Substitutions in a nanobody against a Phycicoccus Fur family regulator

The target was a Fur family ferric uptake transcriptional regulator from Phycicoccus, possibly a single domain of it. The site was made mostly of loops, with some helix and strand, and combined a hydrophobic patch with acidic and basic side chains.

Target sequence: MNPAVGYLTHLADQEGVTPIHNHEPSFWLRARLVDLHSRWNTGRMLTCRHVLTQPGGVFITALWLPEVMVCTSCAVDALRLPAAADLTCDRCSAPDPKTRAVAVDEQGVIVTFGLCPDCYRREMPA

Starting nanobody sequence: QVQLQESGGGLVQAGGSLRLSCAASGSSIEFDLVGWYRQAPGKQREFVAISVLESTRYAGSVKGRFTISRDNAKNTVYLQMNSLEPEDTAVYYCNVERGRAEYWGQGTQVTVSA

Structure prediction before any mutation:
Amino acid sequence: MNPAVGYLTHLADQEGVTPIHNHEPSFWLRARLVDLHSRWNTGRMLTCRHVLTQPGGVFITALWLPEVMVCTSCAVDALRLPAAADLTCDRCSAPDPKTRAVAVDEQGVIVTFGLCPDCYRREMPA
Amino acid sequence: QVQLQESGGGLVQAGGSLRLSCAASGSSIEFDLVGWYRQAPGKQREFVAISVLESTRYAGSVKGRFTISRDNAKNTVYLQMNSLEPEDTAVYYCNVERGRAEYWGQGTQVTVSA
Repeated sequence: MNPAVGYLTHLADQEGVTPIHNHEPSFWLRARLVDLHSRWNTGRMLTCRHVLTQPGGVFITALWLPEVMVCTSCAVDALRLPAAADLTCDRCSAPDPKTRAVAVDEQGVIVTFGLCPDCYRREMPA
Repeated sequence: QVQLQESGGGLVQAGGSLRLSCAASGSSIEFDLVGWYRQAPGKQREFVAISVLESTRYAGSVKGRFTISRDNAKNTVYLQMNSLEPEDTAVYYCNVERGRAEYWGQGTQVTVSA
């Protein structure tokens, strides 16, 4: 089993984070993931030590802090989770009281972000 | 909210050293992304050093000469600057990123004479 998929289930059940399971991400999300992969490939990420000592672990980054990647135990503090705590939509930048935290699995890295209701609908699978 | 106050700037001869401090008040910055940036007259503000948890990154022009560190008990970030060059002359700013929030100090002047 992919450990990141298991962790997404945990986030949904325990933290109220909505997984997005879309094989065909929107243009917006795809662009964000391309930017993340560029950062990962250049080695310019800031990490906790656990990323270096746990090669098969689950790692997390946030779209509002894309230069940081941490393990699950460091994520709440380092990324200020949950993603929706300040009610800011990462797609449209507008504050919205109904903003929700979402996450995707991108090749074993959990990418979390906040979406207002309108942007959430745009990102959900049809 | 976090307030940041830089100190430790001044005039120094080339080859010398300075240690900048950035005291944070309001709340702990232990888990925040902290950094130093600088701006020379007529130039854009540029990245110098950033750190979160156990990880650091430096601009190429300062790597090996500058060291970012922090003392969480004092809620303070440091920049140790060694082997200073006239090109290091700038106003140095402390930066803290906490989630989506960003905080800046007012800056401290560093002047390196030939």

All structures and binding changes described here were computed by structure prediction, not measured. Residues are numbered sequentially along each chain, not by an antibody scheme. Each design was made from the best one so far, called the reference, and every substitution was in the nanobody.

The first design carried V52I in CDR2, where valine rested against the target's Leu46 and Val68. With V52I included, the nanobody was predicted to outbind the starting design. Isoleucine kept the same partners, and its extra carbon probably filled the hydrophobic patch more snugly. This design became the reference.

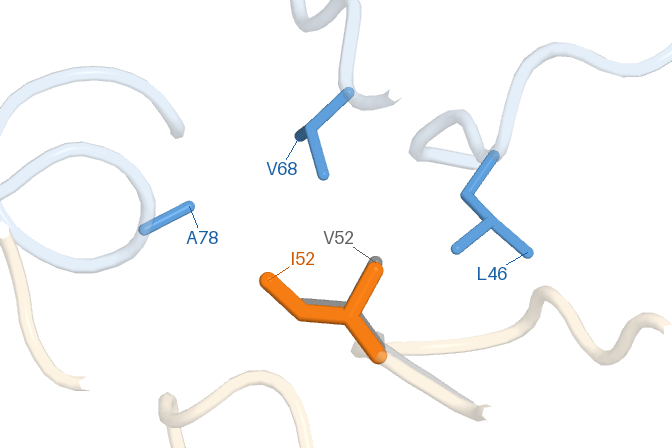
V52I beside the target's Leu46, Val68 and Ala78, with the old side chain gray, the new one orange and target residues blue. Throughout, dashed lines are the polar contacts of just the one model drawn; the text goes by what most predictions agree on, which may be fewer bonds.

The next design paired I52L with S55G. Ile52 lay against the target's Leu46 and Val68, while Ser55 touched Leu46 and Thr47 and hydrogen-bonded to the Thr47 backbone. The predicted verdict was a probable large impairment. No reliable binding mode emerged. Leucine branches differently and glycine has no side chain, so either could have loosened CDR2.

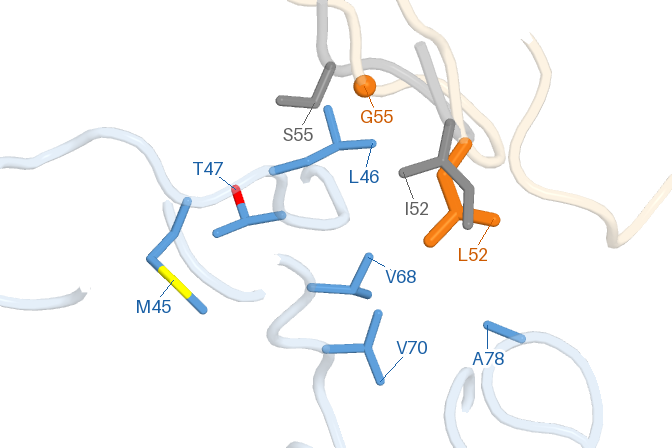
I52L and S55G near the target's Leu46, Thr47 and Val68.

A101S changed a CDR3 alanine that had no consistent contact with the target. It was predicted to be about neutral for binding. Serine found no partner either, which probably explained the indifference, and the reference kept its alanine.

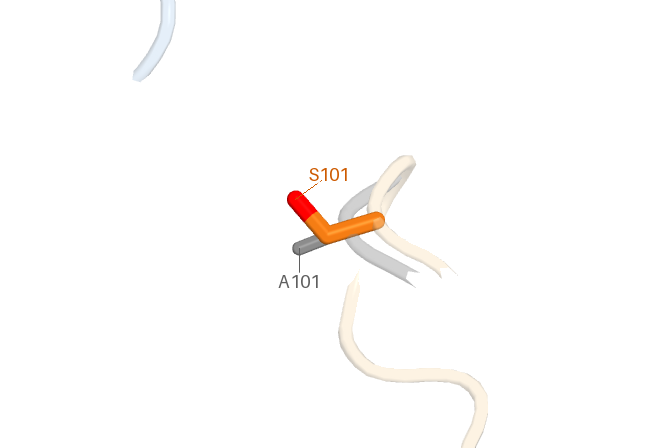
A101S, with no target residue close enough to draw.

E30R reversed a CDR1 charge with no steady partner, while I52V restored valine against the target's Leu46 and Val68. Swapped into the reference, the pair severely impaired predicted binding. The nanobody could not be placed with confidence. Valine had been workable at the start, casting suspicion on Arg30, although E30R was never tested alone.

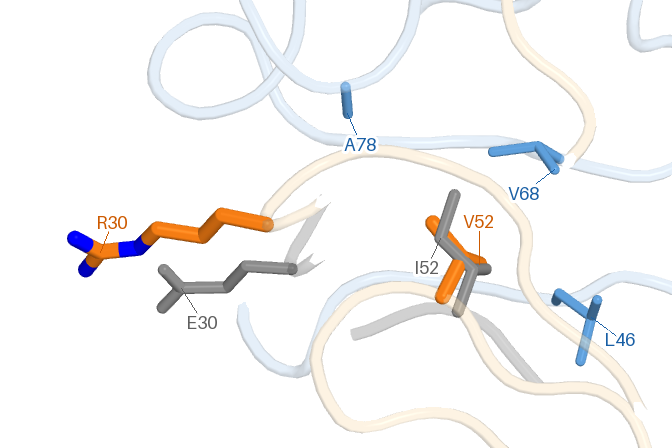
I52V and E30R, with the target's Leu46, Val68 and Ala78.

R57L and R100T replaced two arginines. Arg57 in CDR2 leaned on the target's Arg44 despite their like charges. Arg100 in CDR3 lay against the target's Trp64, Asp86 and Thr88, hydrogen-bonded to the Ala83 backbone, and formed salt bridges with Asp86 and Asp90. The pair was predicted to reduce affinity sharply, and the binding geometry became uncertain. Threonine lacks the reach and charge to engage those aspartates, a plausible cause, though R57L may have contributed.

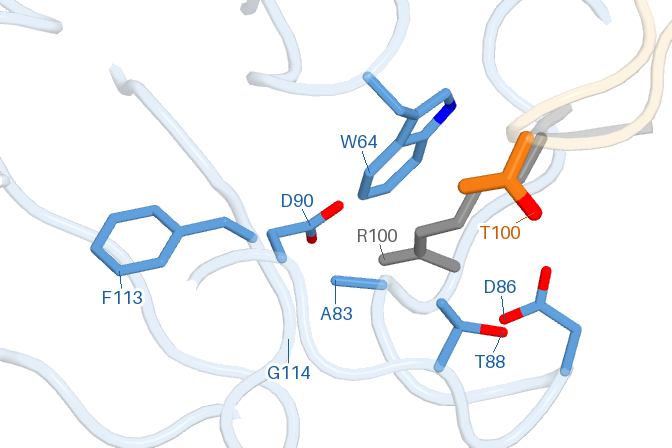
R100T, laid onto the earlier design's pose, near the target's Trp64, Asp86 and Asp90.

Another design combined G99K with R100T. Gly99 only grazed the target's Trp64, Leu79 and Arg80, while Arg100 held the aspartates. The expected effect on affinity was strongly detrimental, with no dependable pose. A positive charge one position along evidently did not stand in for Arg100, and the lysine may have caused crowding of its own.

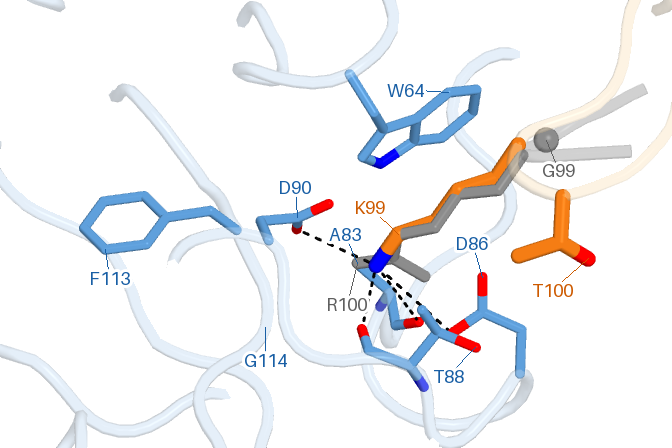
R100T and G99K near the target's Trp64, Ala83, Asp86 and Asp90.

I52L was then joined by R98K. Ile52 sat on the target's Leu46 and Val68, and Arg98 in CDR3 lay along the target's like-charged Arg80. With these substitutions, the nanobody was predicted to fall far short of the reference. The complex was too uncertain to read. Leu52 had now appeared in two such designs, suggesting an awkward shape, but lysine might also have packed less well than arginine's flat end group.

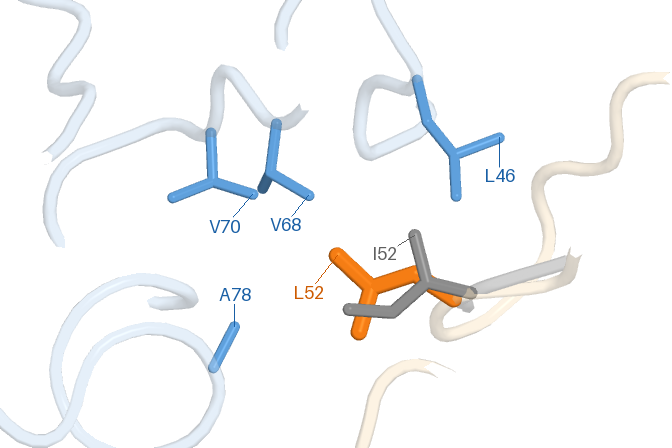
I52L beside the target's Leu46, Val68, Val70 and Ala78.

G99L put a side chain where glycine had brushed the target's Trp64, Leu79 and Arg80. The computed result was a probable impairment. Yet leucine pressed against the target's Trp64, Arg80 and Ala83, and the nanobody's Arg100 gained a hydrogen bond to the target's Thr88 backbone. These contacts did not explain the loss. Perhaps the loop needed the backbone freedom of glycine.

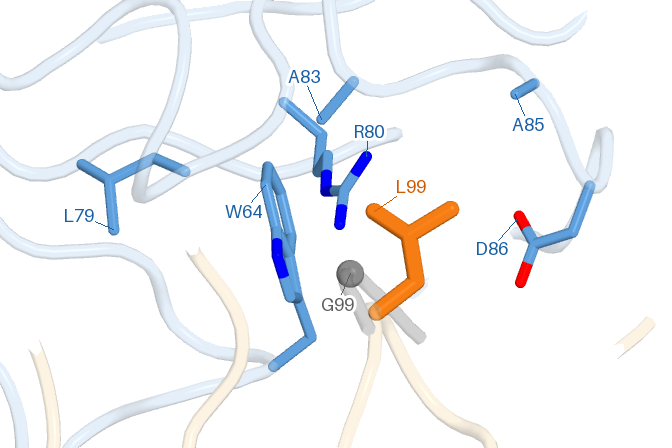
G99L among the target's Trp64, Leu79, Arg80 and Ala83.

E97W and R100Y brought aromatic rings into CDR3. Glu97 touched the target's Leu65 and sat near the like-charged Glu67, while Arg100 bridged to Asp86 and Asp90. The pair was predicted to be highly unfavorable for binding, and no convincing pose was found. Tyrosine cannot form arginine's salt bridges, and tryptophan may have been too bulky.

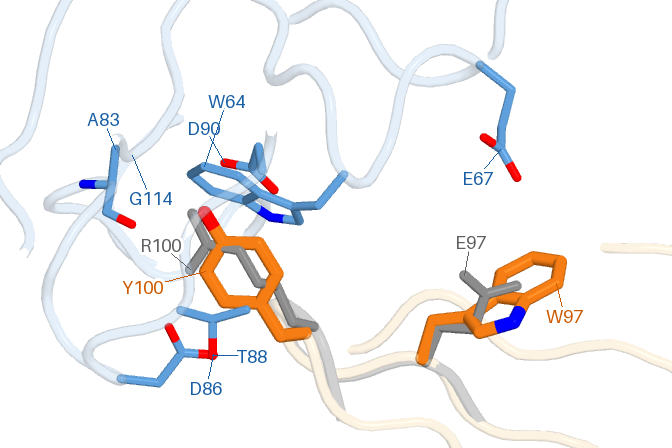
R100Y and E97W, laid onto the earlier design's pose, near the target's Trp64, Glu67, Asp86 and Asp90.

F31M and L53M altered the CDR1 phenylalanine resting on the target's Asp77 and the CDR2 leucine touching the target's Cys48. Introduced together, they greatly weakened modelled binding and left the placement in doubt. Flexible methionines may have provided less well-defined packing surfaces, but their effects could not be separated.

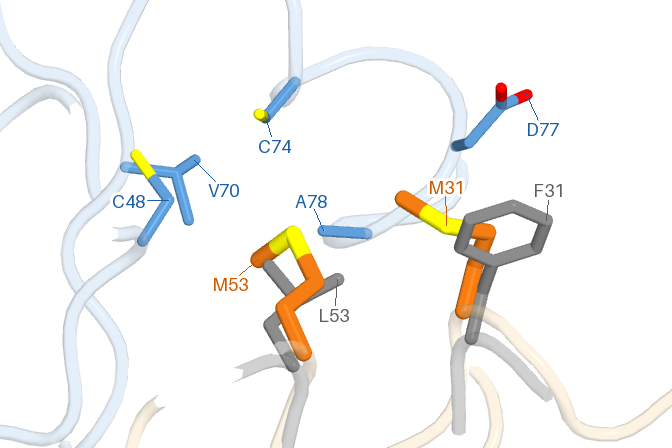
L53M and F31M near the target's Cys48, Cys74 and Asp77.

F31L and L33V both lay in CDR1, where Phe31 met the target's Asp77 and Leu33 met Leu65 and Glu67. Compared with the reference, this design was predicted to lose much of its affinity. It had no trustworthy pose. Both replacements were smaller and may have left gaps at the interface.

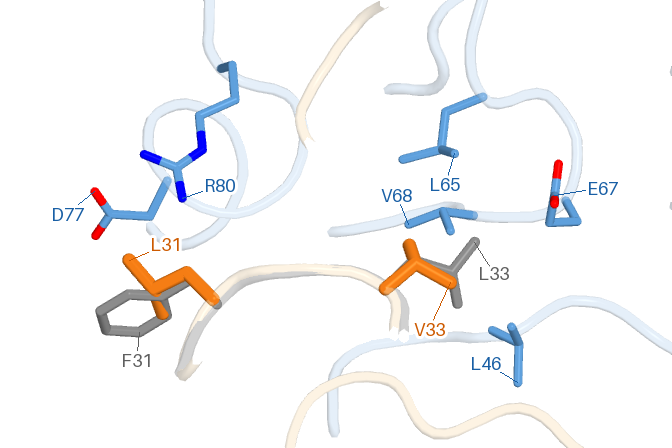
L33V and F31L, laid onto the earlier design's pose, near the target's Leu65, Glu67 and Asp77.

E54W came with R57E in CDR2. Glu54 lay against the target's Arg49, forming a salt bridge and a hydrogen bond to its backbone, and Arg57 rested on the target's Arg44. The predicted effect on affinity was severely detrimental, and the model settled on no clear arrangement. Glu57 might have complemented Arg44, but any benefit was possibly outweighed by exchanging the Glu54 carboxylate for a bulky ring.

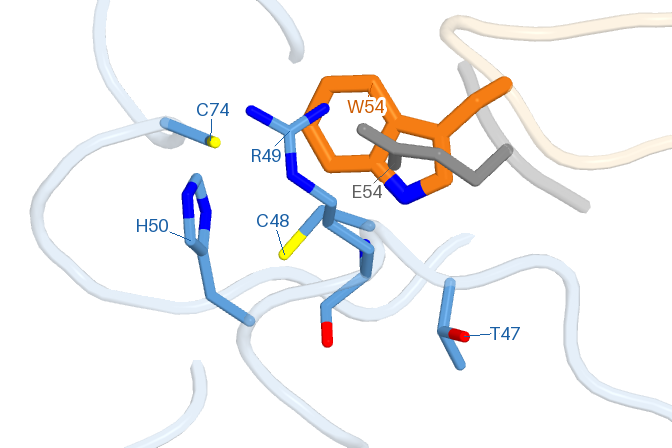
E54W near the target's Thr47, Cys48 and Arg49.

I52M replaced only the isoleucine lying on the target's Leu46 and Val68. With methionine there, the nanobody was expected to underperform the reference. Met52 kept Val68 and reached Leu65 and Ala78 but left Leu46, while the nanobody's Arg100 gained a hydrogen bond to the target's Thr88 backbone. Losing Leu46 and adding flexibility may have cost more than the new contacts returned.

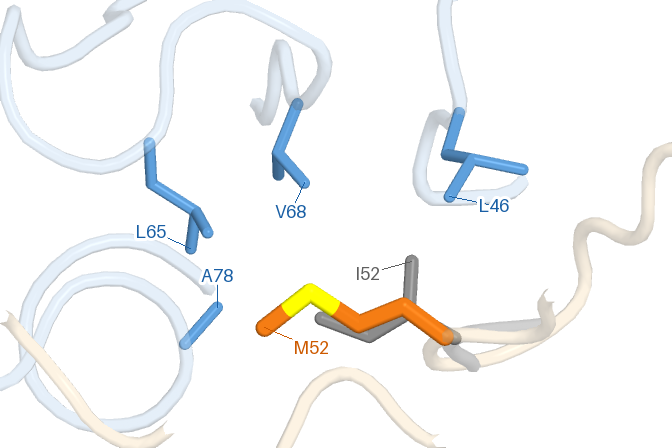
I52M among the target's Leu46, Leu65, Val68 and Ala78.

I52F was combined with E97K. Ile52 contacted the target's Leu46 and Val68, and Glu97 touched Leu65 while facing the negative charge of Glu67. The prediction was a probable large improvement. Phe52 retained both partners and extended to the target's Thr47, Val70 and Ala78. Lys97 kept Leu65 and formed a salt bridge with Glu67. Fuller packing and the conversion of repulsion into attraction could both have helped, and neither was tested alone. This design became the reference.

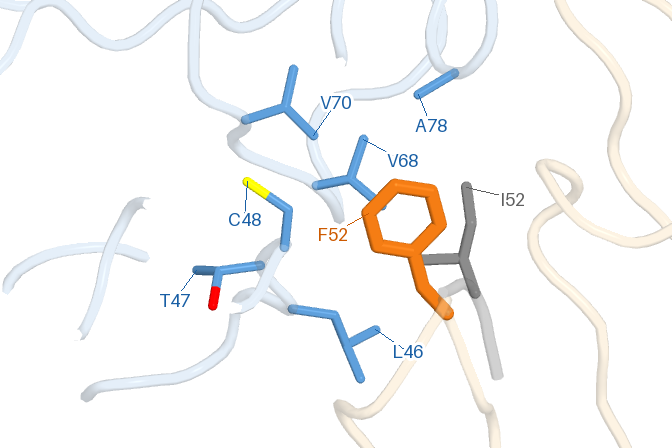
I52F among the target's Leu46, Thr47, Val68, Val70 and Ala78.

S55G and R100S shortened the serine bonded to the target's Thr47 backbone and the arginine bridging Asp86 and Asp90. The pair was computed to be very unfavorable for binding. Gly55 lost its hydrogen bond and only skimmed the target's Leu46. Ser100 still touched Trp64 and hydrogen-bonded to Asp86, but the salt bridges were gone. Losing polar anchors in two loops probably accounted for the drop.

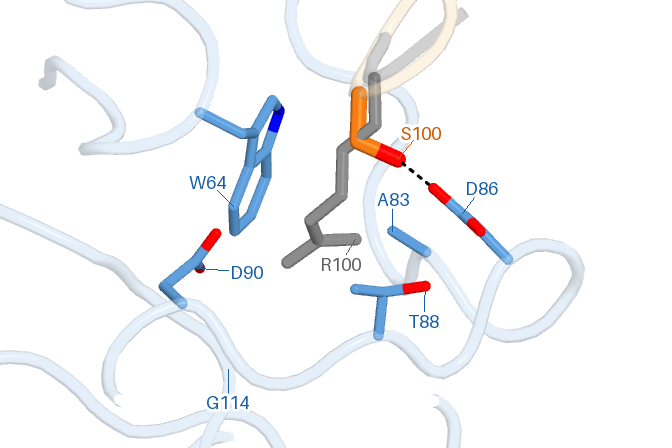
R100S near the target's Trp64, Asp86, Thr88 and Asp90.

A101S was tried on the new reference, where Ala101 still had no steady target contact. Swapped in, it left predicted binding essentially unchanged and was not kept. Serine again had no partner. The nanobody's Arg100 lost its hydrogen bond to the target's Ala83 backbone, suggesting that this bond mattered little by itself.

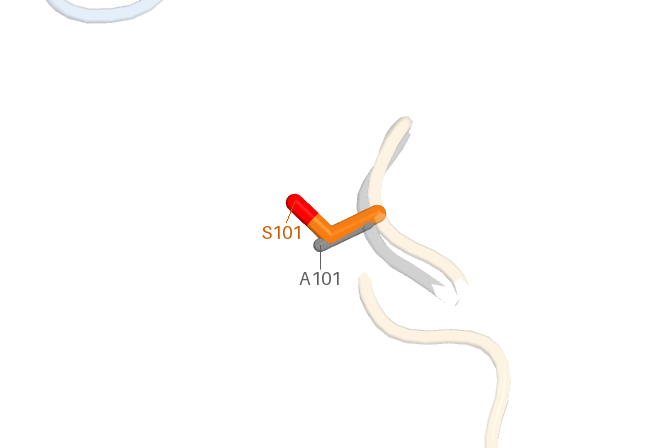
A101S, with no target residue within drawing range.

L33N put a polar side chain where leucine had rested on the target's Leu65 and Glu67. It was predicted to reduce affinity relative to the reference. Asparagine hydrogen-bonded to Glu67 but gave up the packing, and the bond apparently did not repay that loss.

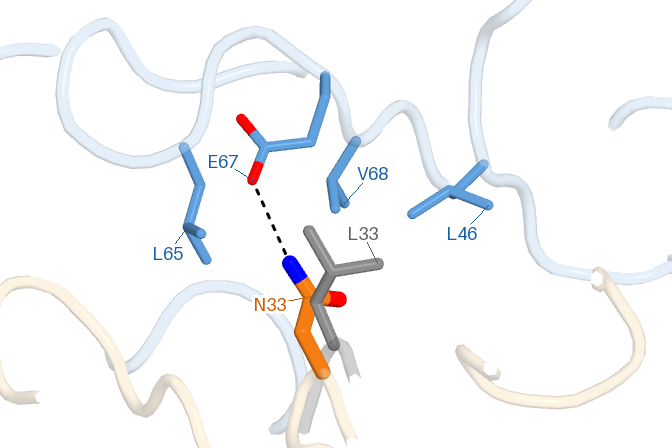
L33N near the target's Leu65, Glu67 and Val68.

F31L was paired with S55E. Phe31 lay on the target's Asp77, and Ser55 touched Leu46 and Thr47 while bonding to the Thr47 backbone. The expected effect on affinity was markedly detrimental. Leu31 still met Asp77. Glu55 kept the backbone bond and added another to Thr47 but lost Leu46, and the nanobody's Arg100 lost its bond to the target's Ala83. A charged group may have fitted poorly beside the hydrophobic patch, though the loss of the Phe31 ring could also have mattered.

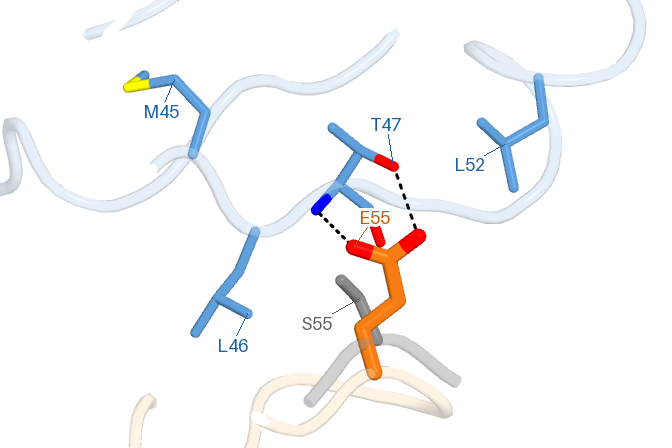
S55E near the target's Met45, Leu46 and Thr47.

The best design overall carried V52F, reached by way of isoleucine, and E97K. It was predicted to bind far better than the start, with a moderately confident interface.

Final nanobody sequence: QVQLQESGGGLVQAGGSLRLSCAASGSSIEFDLVGWYRQAPGKQREFVAISFLESTRYAGSVKGRFTISRDNAKNTVYLQMNSLEPEDTAVYYCNVKRGRAEYWGQGTQVTVSA

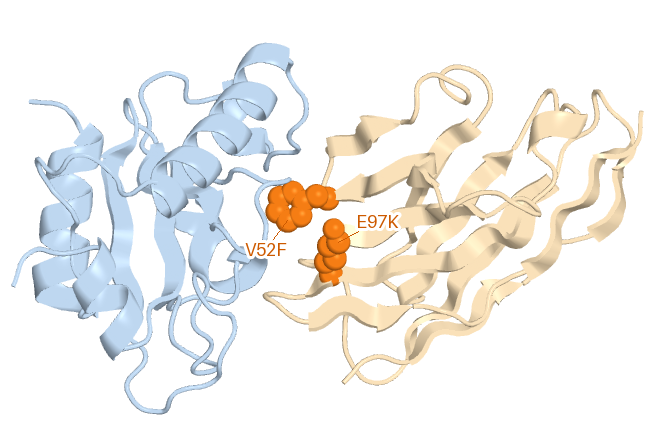
The final complex, with the target pale blue, the nanobody pale orange and the side chains that differ from the start as orange spheres.

The predictions favored a nanobody that covered the target's hydrophobic patch and matched the charges around it. They favored phenylalanine at position 52, against the target's Leu46, Val68, Val70 and Ala78, together with lysine at 97 opposite Glu67. They also favored keeping a long, positive arginine at 100 for the target's Asp86 and Asp90, a hydrophobic leucine at 33 for Leu65, and glycine at 99. Ser55, small and able to bond to the target's Thr47 backbone, and the aromatic Phe31 looked worth keeping, though like Arg100 they were only changed in pairs. The nanobody's Asp32 bridged to the target's Arg80 but went untested, while position 101 accepted alanine or serine.

The predictions argued against methionine and possibly leucine at 52, bulk at 99, a polar residue at 33, and loss of the charge at 100. Added contacts or hydrogen bonds were not enough in themselves, especially when existing hydrophobic packing was given up for them.